The target is a DUF302 domain-containing protein from Citrobacter.

Target sequence: MRKPERTKTLPSKFDFDATVNRLVGLLNTKNIRIFAQIDQQQAAKEVGFALRPTMLFLFGNPKGGTPAMQANPHAAIELPLRVVIWQDDNGVTQIDYQDASSVLISDYGIAQNVVAPVSILATLLNEVAGN

Starting binder sequence: NLRPGKPTREQRREYRQMLRDARSDIRLYRRPLREARREYRKENSETNRNVIEYFQDQIAIDQQLMRDLREALAR

The predicted pose of the binder on its target:
Amino acid sequence: MRKPERTKTLPSKFDFDATVNRLVGLLNTKNIRIFAQIDQQQAAKEVGFALRPTMLFLFGNPKGGTPAMQANPHAAIELPLRVVIWQDDNGVTQIDYQDASSVLISDYGIAQNVVAPVSILATLLNEVAGN
Amino acid sequence: NLRPGKPTREQRREYRQMLRDARSDIRLYRRPLREARREYRKENSETNRNVIEYFQDQIAIDQQLMRDLREALAR
């Protein structure tokens, strides 16, 4: 299945519901705001379609994301951070995210020190996954 | 996240792991904070100041969590 280079996938050691709860709990502990939690499977069911368990999260800390948008207002389309938790055909829970810091540097010309607040997502998601 | 009262054996194990994680986070933030301060000295912009404030806040959050965990483990 085709995946863009900037999309990263991390398997979770926990099942779908546990991985969701771990992400929500970790974000709350770190005082990171959840702007949206979108149950894509439920949305599909509402229109009569089947979809595997799939949950989209939009989250961030305005103090972390605002410097990038101050540097380049076009960066606002890339923020807040987006994570998808989904279940694959083998029942393994997967975590998809984009390398937002790389995108902001390469595509928006924003200095590395300014994007540094959003570059720690991989570390956070490894903790969610049990690594 | 911390429950009141004397922690159970399982809660103590969990709190010790959280303490290790918070300490690791603080170490992770120190280099970006140092770099942010360096960039602010080069250019005293609001943007560069805000990056400093972000990392200071993250360190402060983890330091407070560590104090709370140490207190809970001492019960």
């Amino acid at each position: 299945m085709r995946k863009p280079e900037r999309t990263k996938t991390l398997p979770s050691k926990f099942d779908f519901d546990a991985t969701v709860n771990r992400l929500v709990g970790l974000l709350n502990t770190k005082n990171i705001r959840i702007f949206a939690q979108i149950d894509q499977q439920q949305a599909a069911k509402e229109v009569g379609f089947a979809l595997r368990p799939t949950m989209l999260f939009l989250f961030g800390n305005p103090k972390g994301g605002t410097p990038a948008m101050q540097a380049n207002p076009h960066a606002a389309i890339e923020l807040p951070l987006r994570v998808v938790i989904w279940q694959d055909d083998n029942g393994v829970t997967q975590i998809d995210y984009q390398d937002a810091s790389s995108v902001l540097i390469s595509d928006y010309g924003i200095a590395q020190n300014v994007v540094a607040p959003v570059s720690i997502l991989a570390t956070l998601l490894n903790e969610v996954a049990g690594n | 996240n911390l429950r009141p009262g004397k922690p159970t054996r399982e809660q103590r194990r969990e709190y010790r792991q959280m303490l290790r994680d918070a300490r690791s986070d603080i170490r992770l933030y120190r280099r970006p904070l140092r770099e942010a301060r360096r960039e602010y000295r080069k250019e005293n912009s609001e943007t560069n100041r805000n990056v400093i404030e972000y990392f200071q806040d993250q360190i402060a959050i983890d330091q407070q969590l560590m104090r709370d965990l140490r207190e809970a483990l001492a019960r």

Nothing here rests on measurement; all structures and effects on binding are predicted.

For Y54→F with F55→Y, the predicted binding outlook is neutral. Both positions lie in binder helix 2. Position 54 loses its hydrogen bond to the backbone of target P117 and its contact with N61, while position 55 keeps target P117 but loses A116. Elsewhere, a hydrogen bond forms between binder Q58 and target N61, and another breaks between binder N48 and target N113. The starting binder remains the parent sequence.

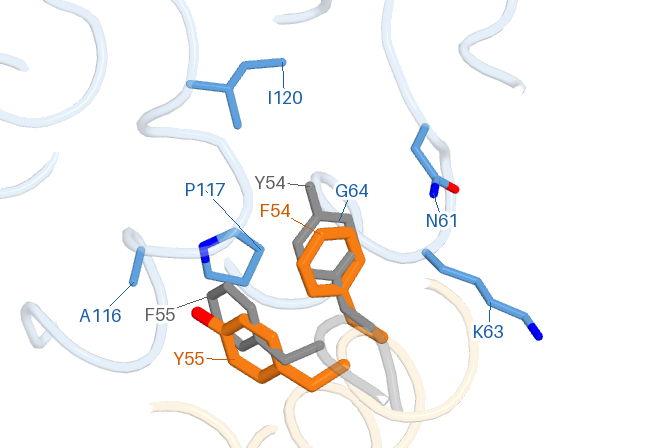
Y54→F and F55→Y near target N61, K63, G64, A116, P117 and I120, with old side chains gray, new ones orange and target residues blue. The close-ups each come from a single predicted structure, whose polar contacts are dashed; the text goes by what most predictions agree on, which may be fewer bonds.

The F55→Y variant is expected to keep about the affinity of the parent sequence. Tyrosine again touches target P117 without A116, and the hydrogen bond from binder N48 to target N113 again disappears. Binder V51 shifts from target P117 to V114, which may partly compensate. The substitution is not kept.

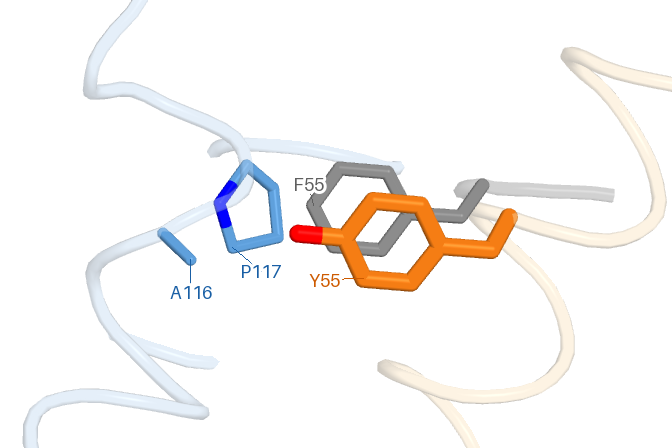
F55→Y beside target A116 and P117.

Y54→F alone is flagged for a large predicted affinity gain. Removing the hydroxyl sacrifices the hydrogen bond to target P117, but the ring stays against N61, K63, G64 and P117 and now reaches I120. Target K30 also gains a contact with binder I61 and a salt bridge with binder D62. A buried hydroxyl must shed its water, so a nonpolar ring plausibly settles here more easily. This variant becomes the parent sequence.

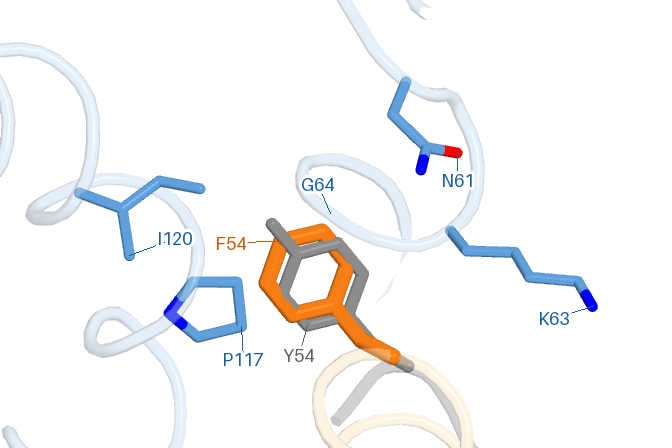
Y54→F among target N61, K63, G64, P117 and I120.

Compared with the parent sequence, the binder carrying E39→A shows essentially no change in predicted affinity. This helix 1 position rests against target N113 as either glutamate or alanine, suggesting that the carboxylate adds little. The parent sequence is unchanged.

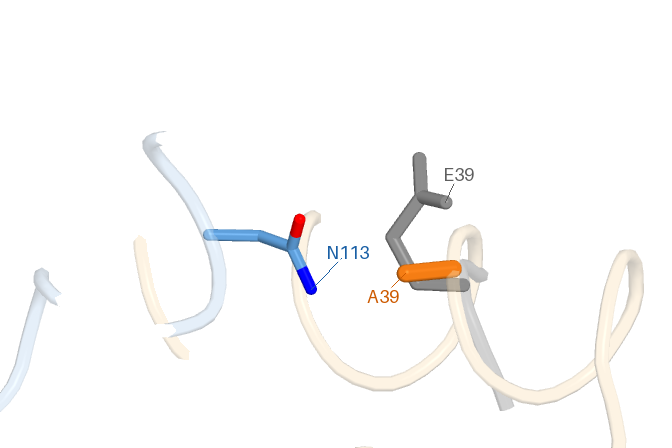
E39→A beside target N113.

E39→A with Q58→M is of interest because it improves modelled binding. Binder A39 still meets target N113. In helix 2, Q58 only grazes target N61 and I120, whereas methionine lightly brushes K30, L121 and L124. Binder L28 now meets target I120 and T123, and binder F54 reaches target L121. Since E39→A alone is neutral, methionine is the likelier contributor, perhaps because a flexible nonpolar chain suits the nearby leucines. Both substitutions are carried forward.

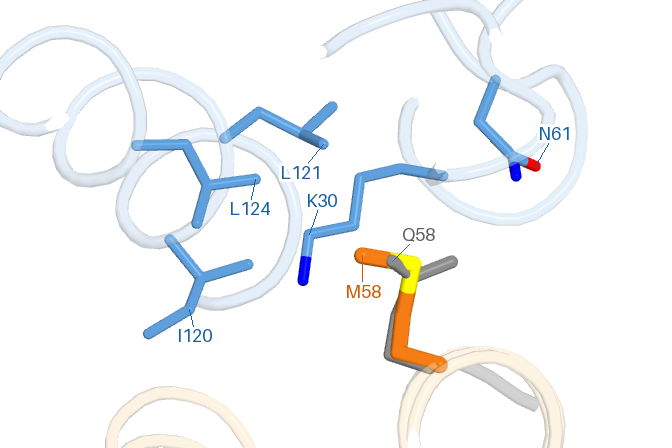
Q58→M near target K30, N61, I120, L121 and L124.

For D25→E with L65→M, the predicted binding outlook is strongly negative. In helix 1, glutamate preserves the salt bridge to target K30 and remains near the like charge of E127. In helix 2, methionine retains little of the leucine's contact with target T29. Packing is also lost between binder L28 and target I120 and T123, and between binder D62 and target K30. This variant alone cannot separate the substitutions, and neither is kept.

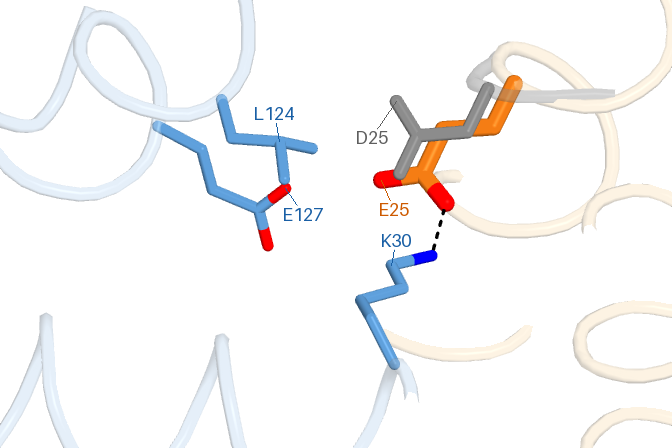
D25→E near target K30, L124 and E127.

The F55→I variant is predicted to roughly match the parent sequence in affinity. Phenylalanine at this stage lies against target A116, P117 and I120, while isoleucine holds only I120. A smaller hydrophobic side chain apparently suffices, but it brings no advantage and F55 stays.

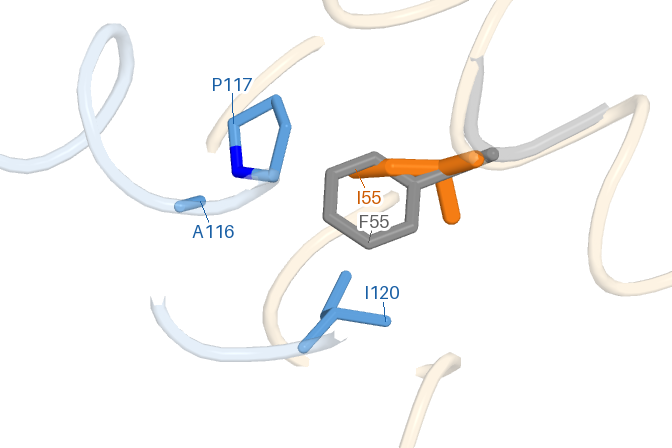
F55→I beside target A116, P117 and I120.

D21→K with T47→N is flagged for a predicted affinity loss. Lysine in helix 1 removes a like-charge pairing with target E127 and hydrogen-bonds to the backbone of target N131. Asparagine in helix 2 touches target P67 and Q70 but lacks the threonine's hydrogen bond to Q70 and contact with V114. Binder L28 and L65 also part from target T123 and T29, respectively. These losses may outweigh the better charge match, though neither substitution is isolated. Both are set aside.

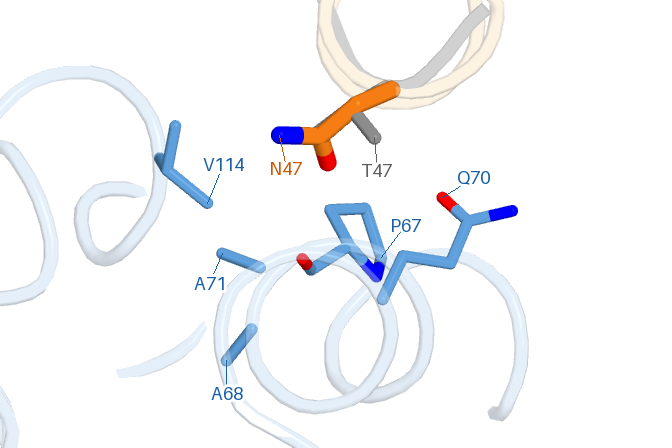
T47→N near target P67, A68, Q70, A71 and V114.

Relative to the parent sequence, the binder carrying F54→Y shows a loss of computed affinity. The ring still meets target N61, K63, G64 and P117 but no longer reaches I120 or L121, and the earlier backbone hydrogen bond does not return. This supports a preference for a nonpolar ring at this site, and F54 is retained.

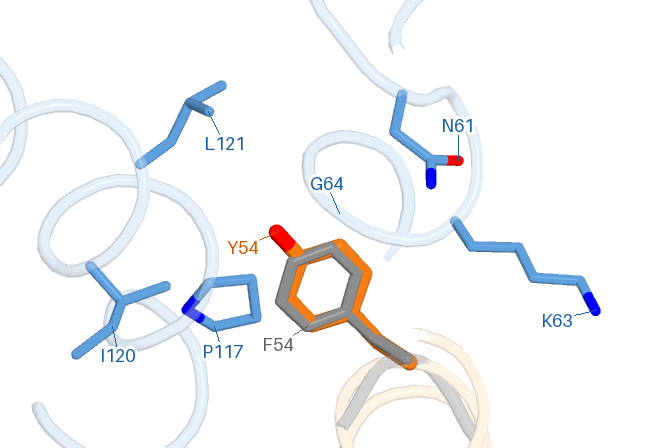
F54→Y among target N61, K63, G64, P117, I120 and L121.

F55→Y in the current parent sequence merits attention because it impairs predicted binding. Tyrosine keeps target P117 but gives up A116 and I120, and binder N48 loses its hydrogen bond to target N113. The same substitution is neutral in the starting binder, possibly because F55 has no I120 contact to lose there. It is not adopted.

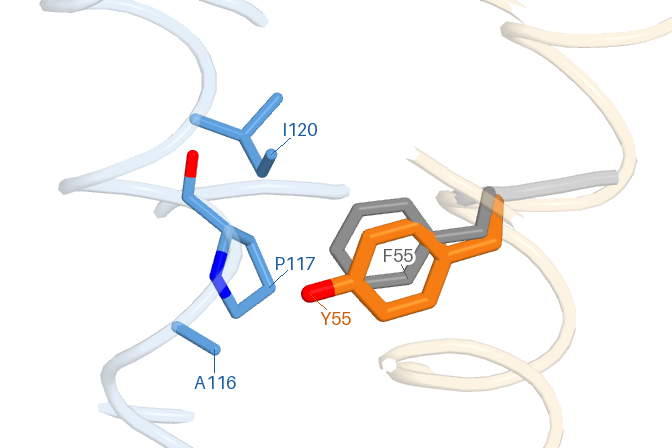
F55→Y beside target A116, P117 and I120.

For E35→D, the computed binding outlook is neutral. This helix 1 glutamate only skims target Q112, and the shorter aspartate makes no lasting contact with the target. The position appears peripheral, and the parent sequence stands.

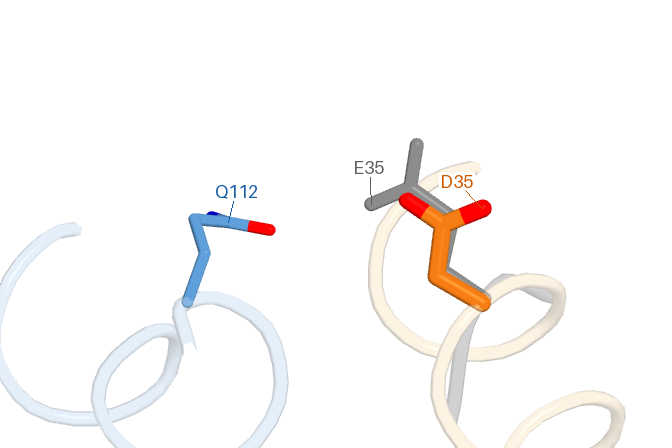
E35→D near target Q112.

The D25→P variant is expected to lose substantial affinity. Proline cannot form the salt bridge to target K30 and hardly contacts that residue. Binder D62 and L65 also lose their packing against target K30 and T29, respectively. The missing charge is a likely cause, and proline, lacking a backbone amide hydrogen, may additionally disturb helix 1. D25 is retained.

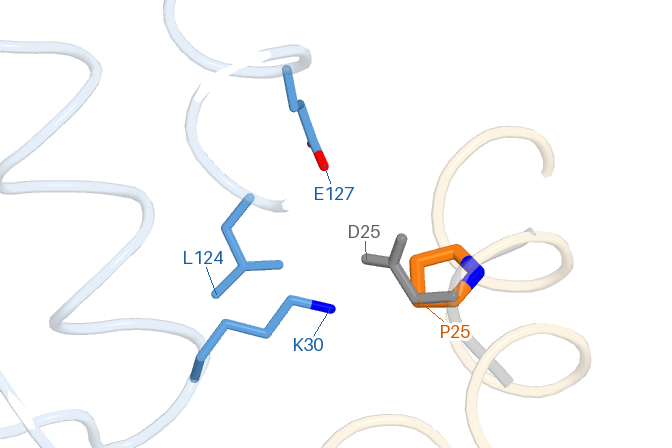
D25→P near target K30, L124 and E127.

D25→V is flagged for a large predicted affinity loss. Valine replaces the salt bridge with glancing contacts to target K30 and T123. Binder L28 and F55 lose target I120, and binder F54 loses target L121. Relief from the nearby negative charge of target E127 does not appear to repay the lost pairing with K30. The variant is dropped.

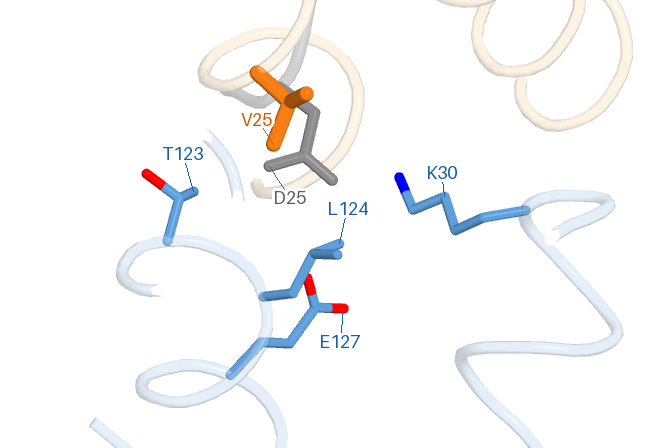
D25→V near target K30, T123, L124 and E127.

Against the parent sequence, the binder carrying D25→E alone shows little change in predicted affinity. Glutamate keeps the salt bridge to target K30 and comes into contact with E127, although binder L28 and F54 lose some packing. Either acid therefore seems to serve. This points to L65→M, alone or in combination, as the source of the earlier paired loss. The parent sequence keeps D25.

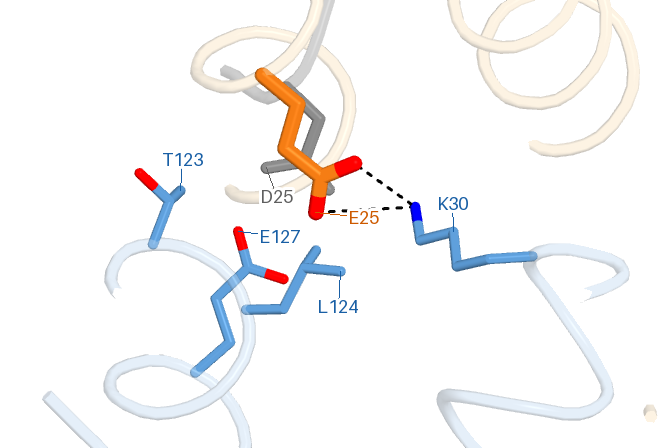
D25→E near target K30, T123, L124 and E127.

D25→F with F54→Y is notable because it severely impairs modelled binding. Binder F25 lies against target K30, T123 and L124 but offers no salt bridge, while binder Y54 again loses target I120 and L121. The drop exceeds that of F54→Y alone, suggesting that added nonpolar contact does not replace the acid at position 25. Neither substitution is kept.

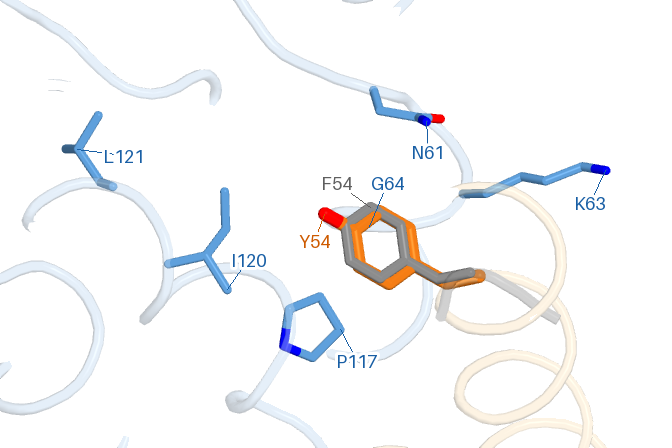
F54→Y among target N61, K63, G64, P117, I120 and L121.

For P32→H, the predicted binding outlook is positive. The helix 1 proline makes only faint contact with target A116 and I120, whereas histidine sits against A116. Binder L28 and F55 lose target I120, and binder F54 loses target L121, so contacts alone do not readily explain the gain. Removing a proline may also favor a more regular helix. H32 enters the parent sequence.

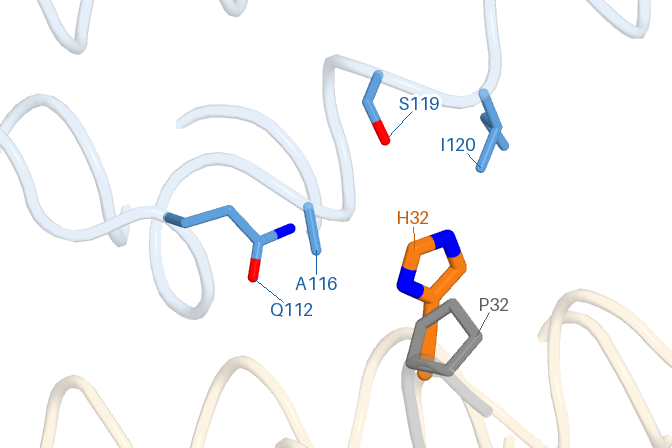
P32→H near target Q112, A116, S119 and I120.

The T47→I variant is expected to retain about the affinity of the parent sequence. Isoleucine keeps target P67 and V114 and exchanges the hydrogen bond to Q70 for packing against Q70 and A71. Both side chains are β-branched, and the added nonpolar contact may balance the lost bond. T47 stays.

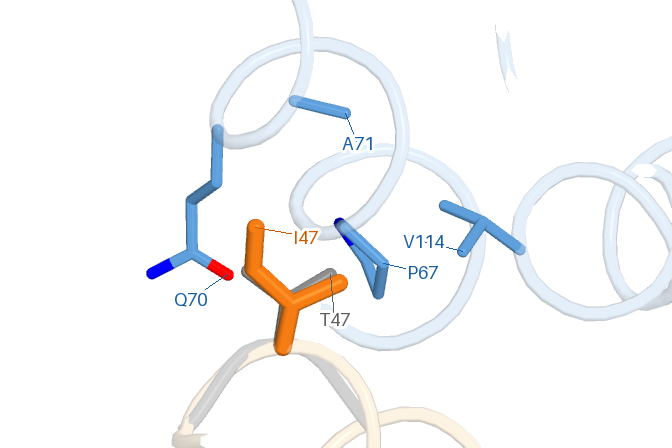
T47→I beside target P67, Q70, A71 and V114.

L28→Y with D57→W is flagged for a large loss of predicted affinity. In helix 1, tyrosine trades the leucine's contact with target T123 for contact with I120 and hydrogen bonding to S119, including its backbone. In helix 2, tryptophan lies against target N31, N61 and K63 but removes the salt bridge to K63. Lost charge pairing or excess bulk could be responsible, and the effect cannot be assigned to either substitution. Both are discarded.

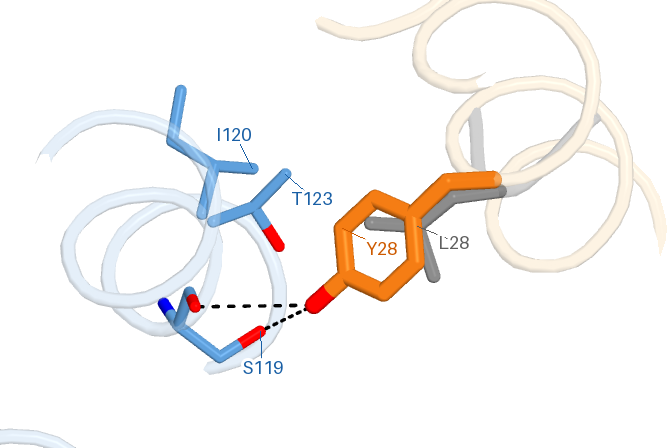
L28→Y near target S119, I120 and T123.

The best design of the series carries P32→H, E39→A, Y54→F and Q58→M. It ranks far above the starting binder in predicted binding, and its interface is modelled with confidence.

Final binder sequence: NLRPGKPTREQRREYRQMLRDARSDIRLYRRHLREARRAYRKENSETNRNVIEFFQDMIAIDQQLMRDLREALAR

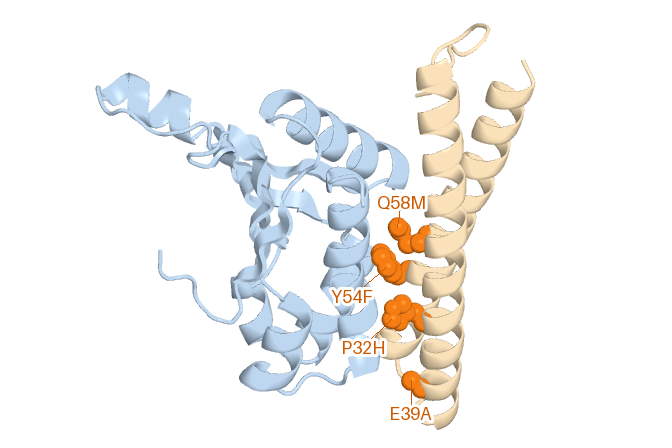
The final complex, with the target pale blue, the binder pale orange and side chains that differ from the start as orange spheres.

For this target, the predictions favor a nonpolar center flanked by acids that pair with target lysines. Binder position 54 shows the clearest preference, for phenylalanine over tyrosine against target N61, K63, G64, P117 and I120. Beside it, position 55 accepts phenylalanine or isoleucine, and binder V51 covers target P67 and P117. Methionine appears preferable to glutamine at position 58, and histidine is favored over proline at position 32, facing target A116.

Around target K30, the favored arrangement has aspartate or glutamate at binder position 25, supported by binder I61 and D62, with L65 against target T29. The best model also retains the salt bridge from binder D57 to target K63 and hydrogen bonds from binder T47 and N50 to target Q70 and from binder N48 to target N113. Binder positions 35 and 39 tolerate shorter side chains, and 47 tolerates isoleucine.

The predictions argue against removing the acid at position 25, placing tyrosine at 54 or, in the improved binder, at 55, and probably against methionine at 65. D21→K with T47→N and L28→Y with D57→W are disfavored as pairs. New contacts alone do not ensure better predicted binding, particularly when they come at the cost of a salt bridge.